User: The site on this EthD domain-containing protein from Pseudomonadota is mostly helical, with aromatic and aliphatic side chains set among charged ones. How does a nanobody cover the oily parts while accommodating the charges beside them?

Target: MIKISVMYPVGRDVHFNHRYYCDVHMPLVKRRLENCLLSYSIDKGLSGFEPDSSPLYVCIGHLYCESIETFRSGIALHGEELTNDIANFTNAAPVYQISDVIELG

Starting nanobody: EVQLVESGGGLVQAGGSLRLSCAASGFQVSDYATGWYRQAPGKQRVVVASISMKGYKDFANSVKGRFTISRDNAKNTVYLQMNSLKPEDTAVYYCARFDPSDDDYFASWGQGTQVTVSS

Predicted complex (target, then binder):
């Protein structure tokens, strides 16, 4: 099982519509990727590690997929639509990481 | 000022059709994503259909194949065509504009339009 982390950095002029992300974008991602996507989670930035510090990311989306191959196949088919949808909820440029989920606690 | 006005609701028999309209003023419907929400009695308001700025459409699984969404940029209006209606489609229907600069607020809700589907 792999995880794709989509991280939206905070910034001076960054806007992020969490309602759209939760209600429209991530359900769209799930519906387009279908069985390629096992589940997803959405994190709203709360703070950095230090008390009263700002978060590094305004929002983080995590996509859980069976394999990188199944994920890349889904993105090859639907990636243009999903990427174009980003403008509907943010002007932030997302940062991506694909990870192997080696342990669940 | 930004306004959305829903219309086209009513009482309809199961298997029937209705077309809902969302007339927008104060912005161009082509510049924002628009969603149709519904709220059944005692339930949370949920998205049933959306259309992106670029015209990509999406539907909740419960309405896929029965509902379609479209927009008419000349009339500045978004439509929800509801076919093969079921009693579980009974709800107040709202349209919403999504503003990327708006964190947890809908920039505007309409008043909603009641759809009642009798068995």
């Amino acid at each position: 099982m792999i995880k794709i982390s989509v991280m939206y950095p905070v910034g001076r002029d960054v806007h992020f519509n969490h309602r759209y992300y939760c209600d429209v974008h991530m359900p769209l991602v799930k519906r387009r990727l279908e069985n390629c996507l096992l589940s997803y989670s959405i994190d709203k930035g709360l703070s950095g590690f230090e008390p009263d510090s700002s978060p590094l990311y305004v929002c983080i989306g995590h996509l859980y997929c069976e394999s990188i191959e199944t994920f890349r196949s889904g993105i090859a088919l639907h990636g243009e639509e999903l990427t174009n949808d980003i403008a509907n909820f943010t002007n932030a440029a997302p940062v991506y990481q694909i990870s192997d989920v080696i342990e669940l606690g | 000022e930004v306004q959305l006005v829903e219309s086209g609701g009513g009482l309809v028999q199961a298997g029937g059709s209705l077309r809902l309209s969302c007339a927008a003023s104060g912005f161009q419907v082509s510049d924002y994503a628009t969603g149709w929400y519904r709220q059944a009695p005692g339930k949370q308001r949920v998205v049933v259909a959306s259309i992106s700025m670029k015209g990509y459409k999406d539907f909740a699984n419960s309405v896929k194949g029965r509902f379609t969404i479209s927009r008419d940029n000349a009339k500045n209006t978004v439509y929800l065509q509801m076919n093969s209606l079921k009693p579980e489609d009974t709800a107040v229907y709202y349209c919403a504009r999504f503003d990327p600069s708006d964190d947890d607020y809908f920039a505007s809700w309409g008043q909603g339009t009641q759809v009642t589907v009798s068995s």

Reply: Burying nonpolar surface is generally favorable, while burying a charge without a partner is costly, and comparing variants shows how that balance works here. All structures and outcomes are computed predictions, untested by experiment. Each variant is compared with the parent sequence, meaning the best design so far, and its changes are kept only if it ranks higher. Numbering is sequential along each chain, with no antibody scheme.

User: Would Pro100→Phe in CDR3 make the binder better?

Reply: Probably not; it looks far worse. Pro100 rests against the target's Asn88 and Phe89, and with phenylalanine no reliable binding arrangement emerges. Proline is compact and restricts the backbone, so the change may both crowd the site and loosen the loop.

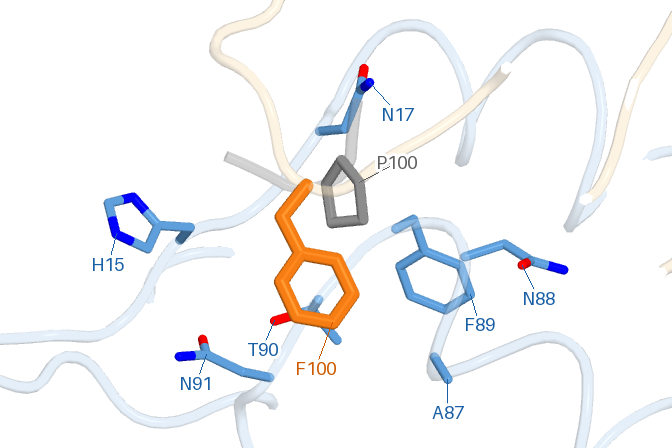
Pro100→Phe, with the old side chain gray, the new one orange and target residues, including Asn88 and Phe89, blue. Dashes in these pictures mark polar contacts in a single prediction; the description keeps to bonds found in a majority of the models.

User: Is binding gained or reduced with Tyr56→Phe in CDR2 and Phe98→Gln in CDR3?

Reply: Greatly reduced, in the prediction. In the parent sequence, Tyr56 meets target Glu81, and Phe98 lies against target Tyr20 and Val24. The variant cannot be placed with confidence. A polar amide plausibly suits that nonpolar patch poorly, though the lost tyrosine hydroxyl could also matter.

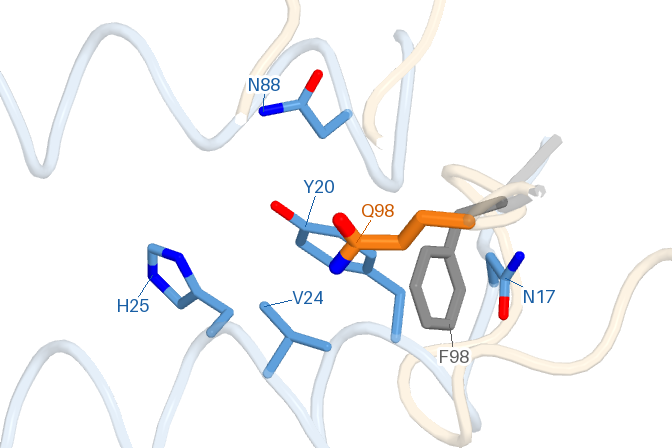
Phe98→Gln overlaid on the parent's pose, near target Tyr20 and Val24.

User: Any binding benefit from Ala33→Leu in CDR1?

Reply: None. It's a large predicted liability. The alanine methyl sits against the target's Tyr20 and Asn88, and leucine leaves the docking uncertain. There is probably too little room for a larger side chain, even a hydrophobic one.

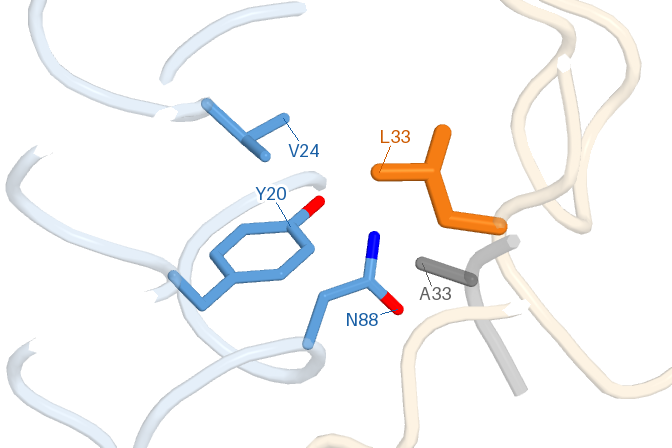
Ala33→Leu beside target Tyr20, Val24 and Asn88.

User: Would Ala33→Arg with Asp58→Tyr in CDR2 improve the binder?

Reply: Probably not; it looks much worse. Asp58 touches target Leu28 and forms salt bridges with target Arg31 and Arg32, whereas the variant has no dependable placement. Tyrosine gives up that charge, and arginine may crowd position 33 as leucine seems to. Their effects cannot be separated.

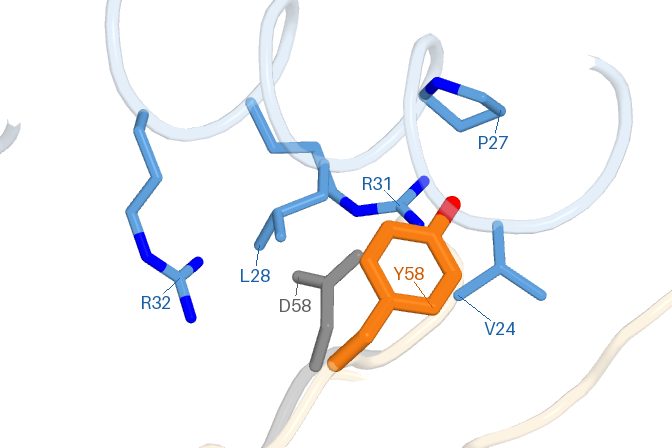
Asp58→Tyr overlaid on the parent's pose, near target Leu28, Arg31 and Arg32.

User: Is binding gained or reduced with Tyr56→His plus Asp103→Asn in CDR3?

Reply: Reduced, as modelled. Histidine shrinks the ring that meets target Glu81, and asparagine neutralizes the aspartate that hydrogen-bonds to target His18. The new contacts are too uncertain to show which change is responsible.

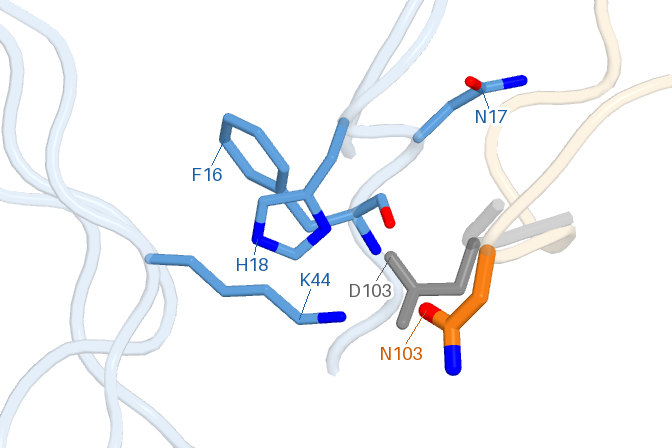
Asp103→Asn near target Phe16, Asn17, His18 and Lys44.

User: Any binding benefit from Phe106→Tyr in CDR3?

Reply: Yes, a predicted benefit, and Tyr106 enters the parent sequence. Phe106 lies against target Arg19, while tyrosine only grazes target Lys44. Binder Tyr56 also loses its contact with target Glu81. These contacts don't explain the gain, although a hydroxyl may suit such polar surroundings.

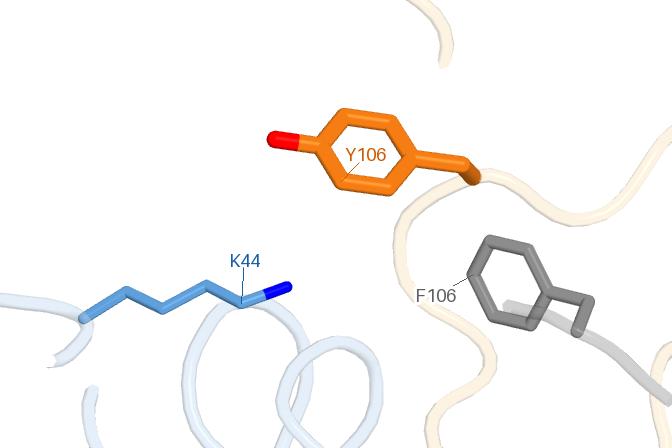
Phe106→Tyr near target Lys44, with the earlier binder overlaid on the new pose.

User: Would Phe59→Tyr in CDR2 with Phe98→Leu make it better?

Reply: Probably not; it looks far worse, with no trustworthy docking. Phe59 hydrogen-bonds to target Arg31 through its backbone, which tyrosine could also do. Phe98 now contacts target Arg19, Tyr20 and Val24, so losing its broad ring is the likelier cause, though this pair doesn't isolate it.

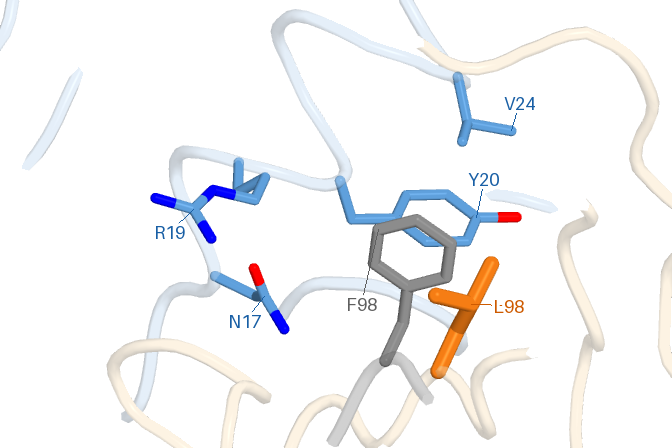
Phe98→Leu beside target Arg19, Tyr20 and Val24.

User: Is binding gained or reduced with Asp58→Glu and Tyr106→Phe?

Reply: Predicted binding is sharply reduced, and the complex is poorly defined. Restoring Phe106 undoes the earlier gain, but the size of the drop suggests a cost from glutamate too. It keeps the charge that pairs with target Arg31 and Arg32, yet its extra methylene may misplace the carboxylate.

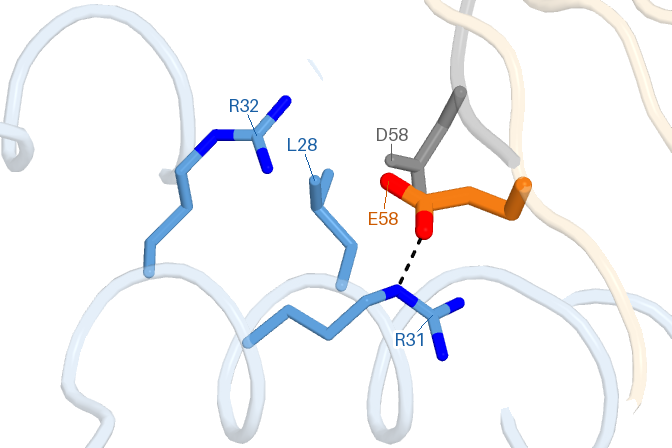
Asp58→Glu beside target Leu28, Arg31 and Arg32.

User: Any benefit from Phe98→Leu with Asp104→Glu, both in CDR3?

Reply: None. The pair is a major computed liability. In the parent sequence, Asp104 hydrogen-bonds to target Asn17 and touches target Arg19, which binder Phe98 also contacts. The variant finds no convincing fit. A longer acid, a missing ring or both could disturb this part of the loop.

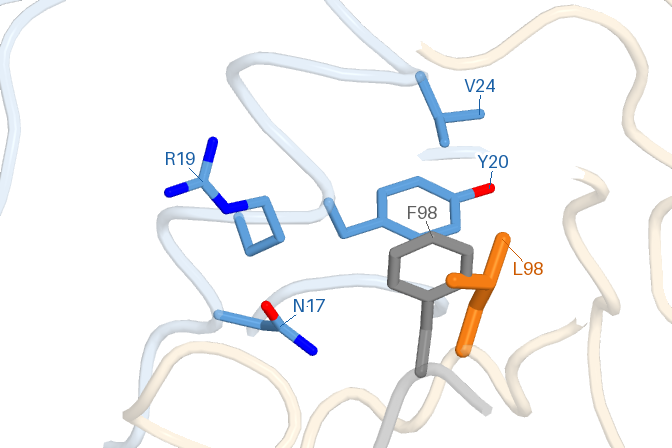
Phe98→Leu among target Asn17, Arg19, Tyr20 and Val24.

User: Would Phe98→Val alone make the binder better?

Reply: Probably not; it looks far worse. The ring's contacts with target Arg19, Tyr20 and Val24 give way to an unresolved interface. This variant isolates position 98 and suggests that hydrophobicity alone is insufficient, since valine lacks the reach and flat face of phenylalanine.

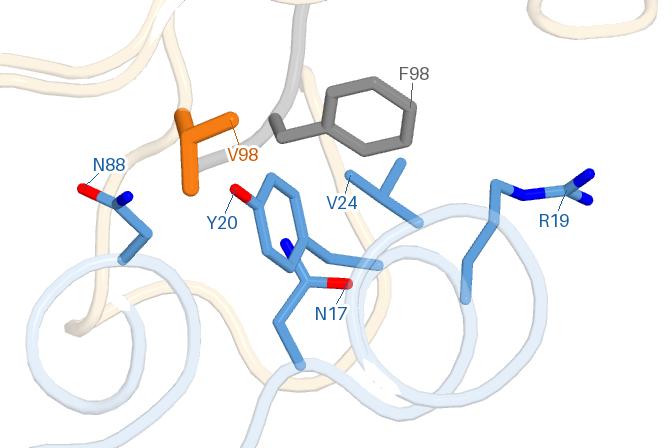
Phe98→Val near target Arg19, Tyr20, Val24 and Asn88.

User: Is binding gained or reduced with Lys57→Thr and Asp58→Phe in CDR2?

Reply: Gained, by prediction, and both changes join the parent sequence. Position 57 only brushes target Arg32 before and after. Phe58 gives up the salt bridges and lies across target Pro27, Leu28 and Arg31. Exposed salt bridges often contribute little, so covering this nonpolar surface may be worth more, though Thr57 could share the credit.

Elsewhere, binder Ser50 replaces Phe98 against target Val24, and binder Ser101 stops packing against target His15. Target Arg31 gains a hydrogen bond from framework Asn61, but also a nearby positive charge from framework Lys64.

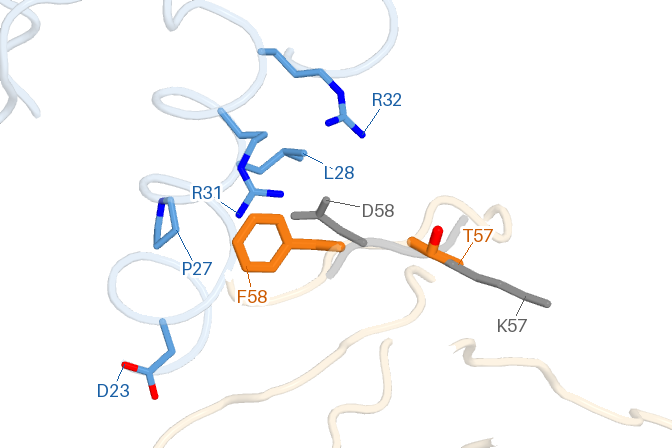
Asp58→Phe and Lys57→Thr near target Pro27, Leu28, Arg31 and Arg32.

User: Any binding benefit from Phe58→Asn with Tyr106→Asp?

Reply: None. It's a predicted liability. Asn58 keeps target Leu28 but loses Pro27 and Arg31, and binder Asn61 loses its hydrogen bond. Position 106, whose backbone now bonds to target Asn17, keeps that bond as aspartate. Reduced coverage of the helix is a plausible cause, although the added charge may contribute.

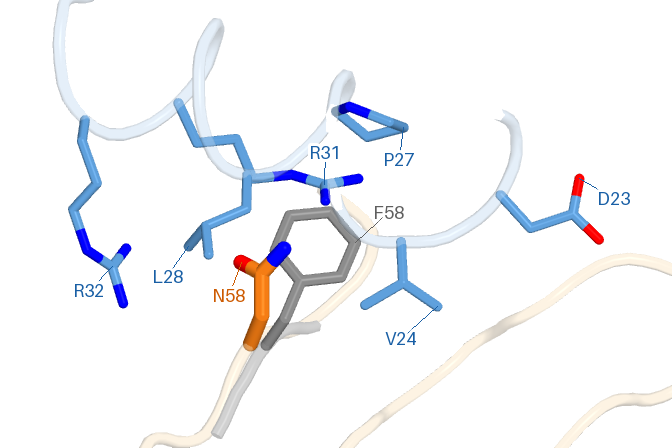
Phe58→Asn beside target Pro27, Leu28 and Arg31.

User: Would Asp99→Lys and Tyr105→Asn in CDR3 improve things?

Reply: Probably not; the variant looks much worse and has no clear position on the target. Asp99 makes a backbone hydrogen bond to target Asn17. Tyr105 lies against target His18 and Arg19, with a backbone bond to the latter. Removing the ring may cost packing, while reversing a charge may reshape the loop.

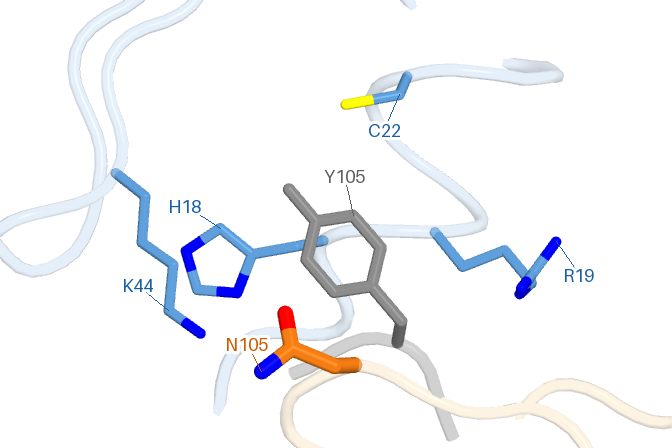
Tyr105→Asn near target His18, Arg19, Cys22 and Lys44.

User: Is binding gained or reduced with Thr57→Val and Asp99→Ser?

Reply: It is expected to be greatly reduced, and no firm pose appears. The parent's contacts don't explain this, because Thr57 scarcely reaches target Arg32 and serine could retain the backbone bond to target Asn17. Aspartate might help shape CDR3, but neither change is tested alone.

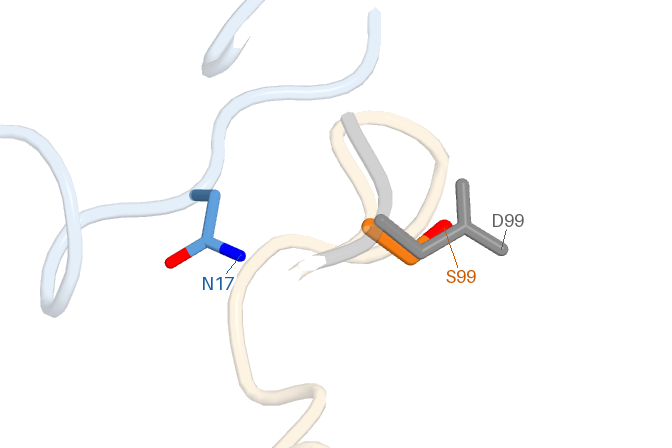
Asp99→Ser beside target Asn17.

User: Any benefit from Ser50→Thr in CDR2 with Asp103→Tyr?

Reply: None. It's a severe liability in the prediction. Position 50 touches target Val24 either way. Asp103, however, hydrogen-bonds to target His15 and the backbone of target Phe16, while tyrosine makes no lasting contact. Binder Ser101, Asp104 and Tyr106 also lose backbone bonds to target His15, Phe16 and Asn17, respectively, although Ser101 regains its packing. This suggests that the small acid supports a wider network, without ruling out a cost from Thr50.

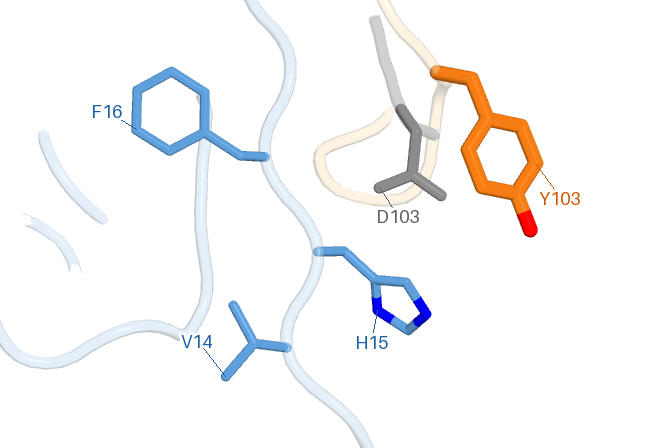
Asp103→Tyr near target Val14, His15 and Phe16.

User: Would Phe98→Ile with Asp99→Gln make the binder better?

Reply: Probably not; it looks far worse. Isoleucine removes the ring lying against target Arg19 and Tyr20, and glutamine replaces the acid whose backbone bonds to target Asn17. The new contacts cannot be assigned reliably, but the result agrees with the other variants at both positions.

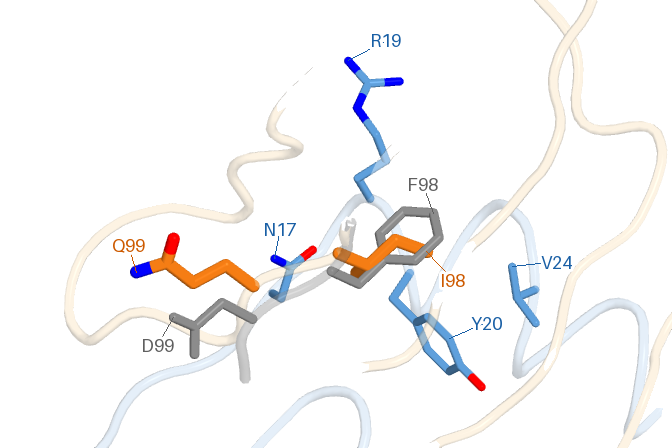
Phe98→Ile and Asp99→Gln overlaid on the parent's pose, near target Asn17, Arg19 and Tyr20.

User: Is binding gained or reduced with Met53→Thr in CDR2?

Reply: Strongly reduced, as computed. Met53 presses against target Asn88 and makes a backbone hydrogen bond to it. Threonine hardly reaches that residue, and binder Phe58 also loses contact with target Arg31. A short, branched side chain may be unable to seat CDR2 as the long, flexible methionine does.

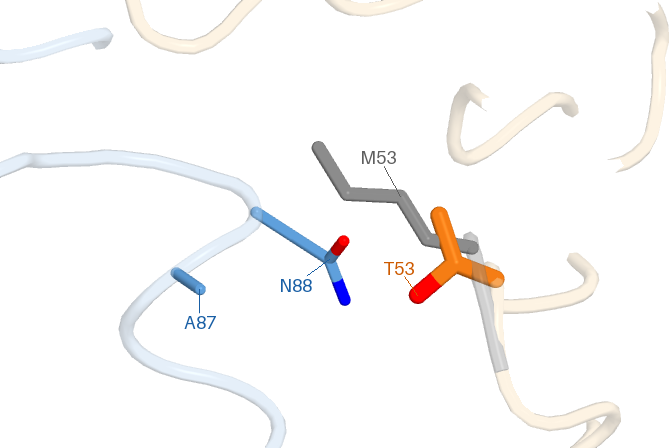
Met53→Thr beside target Ala87 and Asn88.

User: Any binding benefit from Met53→Ser with Pro100→Phe?

Reply: None. It's a large predicted liability, and the binder's placement is uncertain. Both original residues contact target Asn88, and Pro100 also meets target Phe89. Phe100 is already unfavorable alone in the starting sequence, so serine's share is unknown, though it too may be short for position 53.

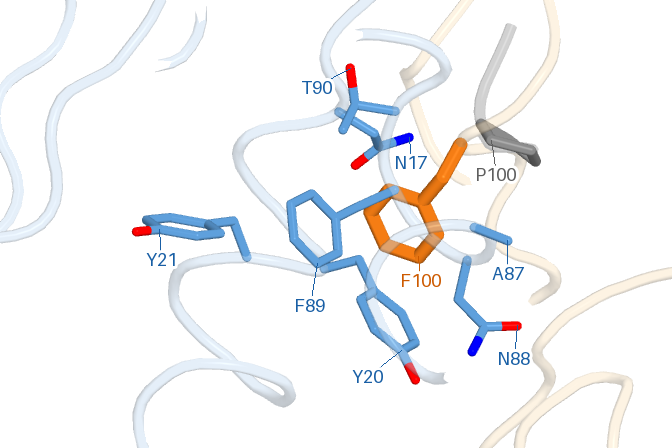
Pro100→Phe overlaid on the parent's pose, near target Tyr20, Asn88 and Phe89.

User: Which design ranks highest overall?

Reply: The one carrying Lys57→Thr, Asp58→Phe and Phe106→Tyr. It ranks far above the start, and its interface is predicted with moderate confidence.

Its sequence: EVQLVESGGGLVQAGGSLRLSCAASGFQVSDYATGWYRQAPGKQRVVVASISMKGYTFFANSVKGRFTISRDNAKNTVYLQMNSLKPEDTAVYYCARFDPSDDDYYASWGQGTQVTVSS

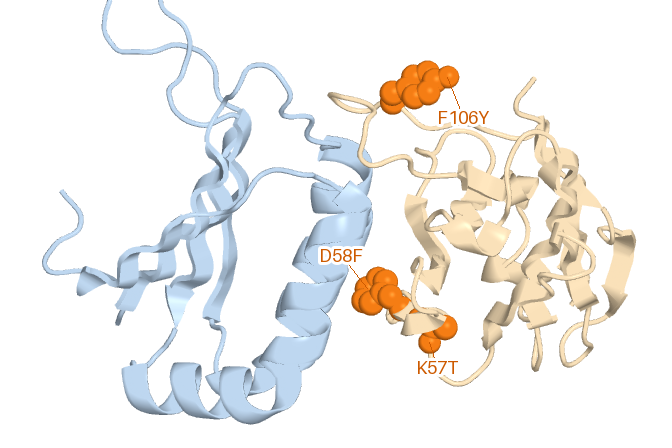
The whole complex, with the target pale blue, the binder pale orange and binder Thr57, Phe58 and Tyr106 as orange spheres.

User: What does this target want from a binder?

Reply: The predictions favor closely fitted nonpolar side chains around target Tyr20, Asn88 and Phe89. On the binder, that means a small Ala33, a long Met53, an aromatic Phe98 and a compact Pro100, each supported by a single-change variant. Over target Pro27, Leu28 and Arg31, they favor Phe58, alongside Thr57, even at the expense of salt bridges.

Along target His15 to Arg19, they favor a CDR3 rich in hydrogen bonds, many from its backbone. Tyrosine is preferred to phenylalanine at binder position 106, and paired changes give weaker support for keeping aspartates at 99, 103 and 104 and the ring of Tyr105.

They argue against bulk at binder positions 33 and 100, a short side chain at 53 and loss of the ring at 98. Even mild changes in the hydrogen-bonded loop deserve caution, since a residue that contacts the target only through its backbone may still need its side chain to hold the loop in shape.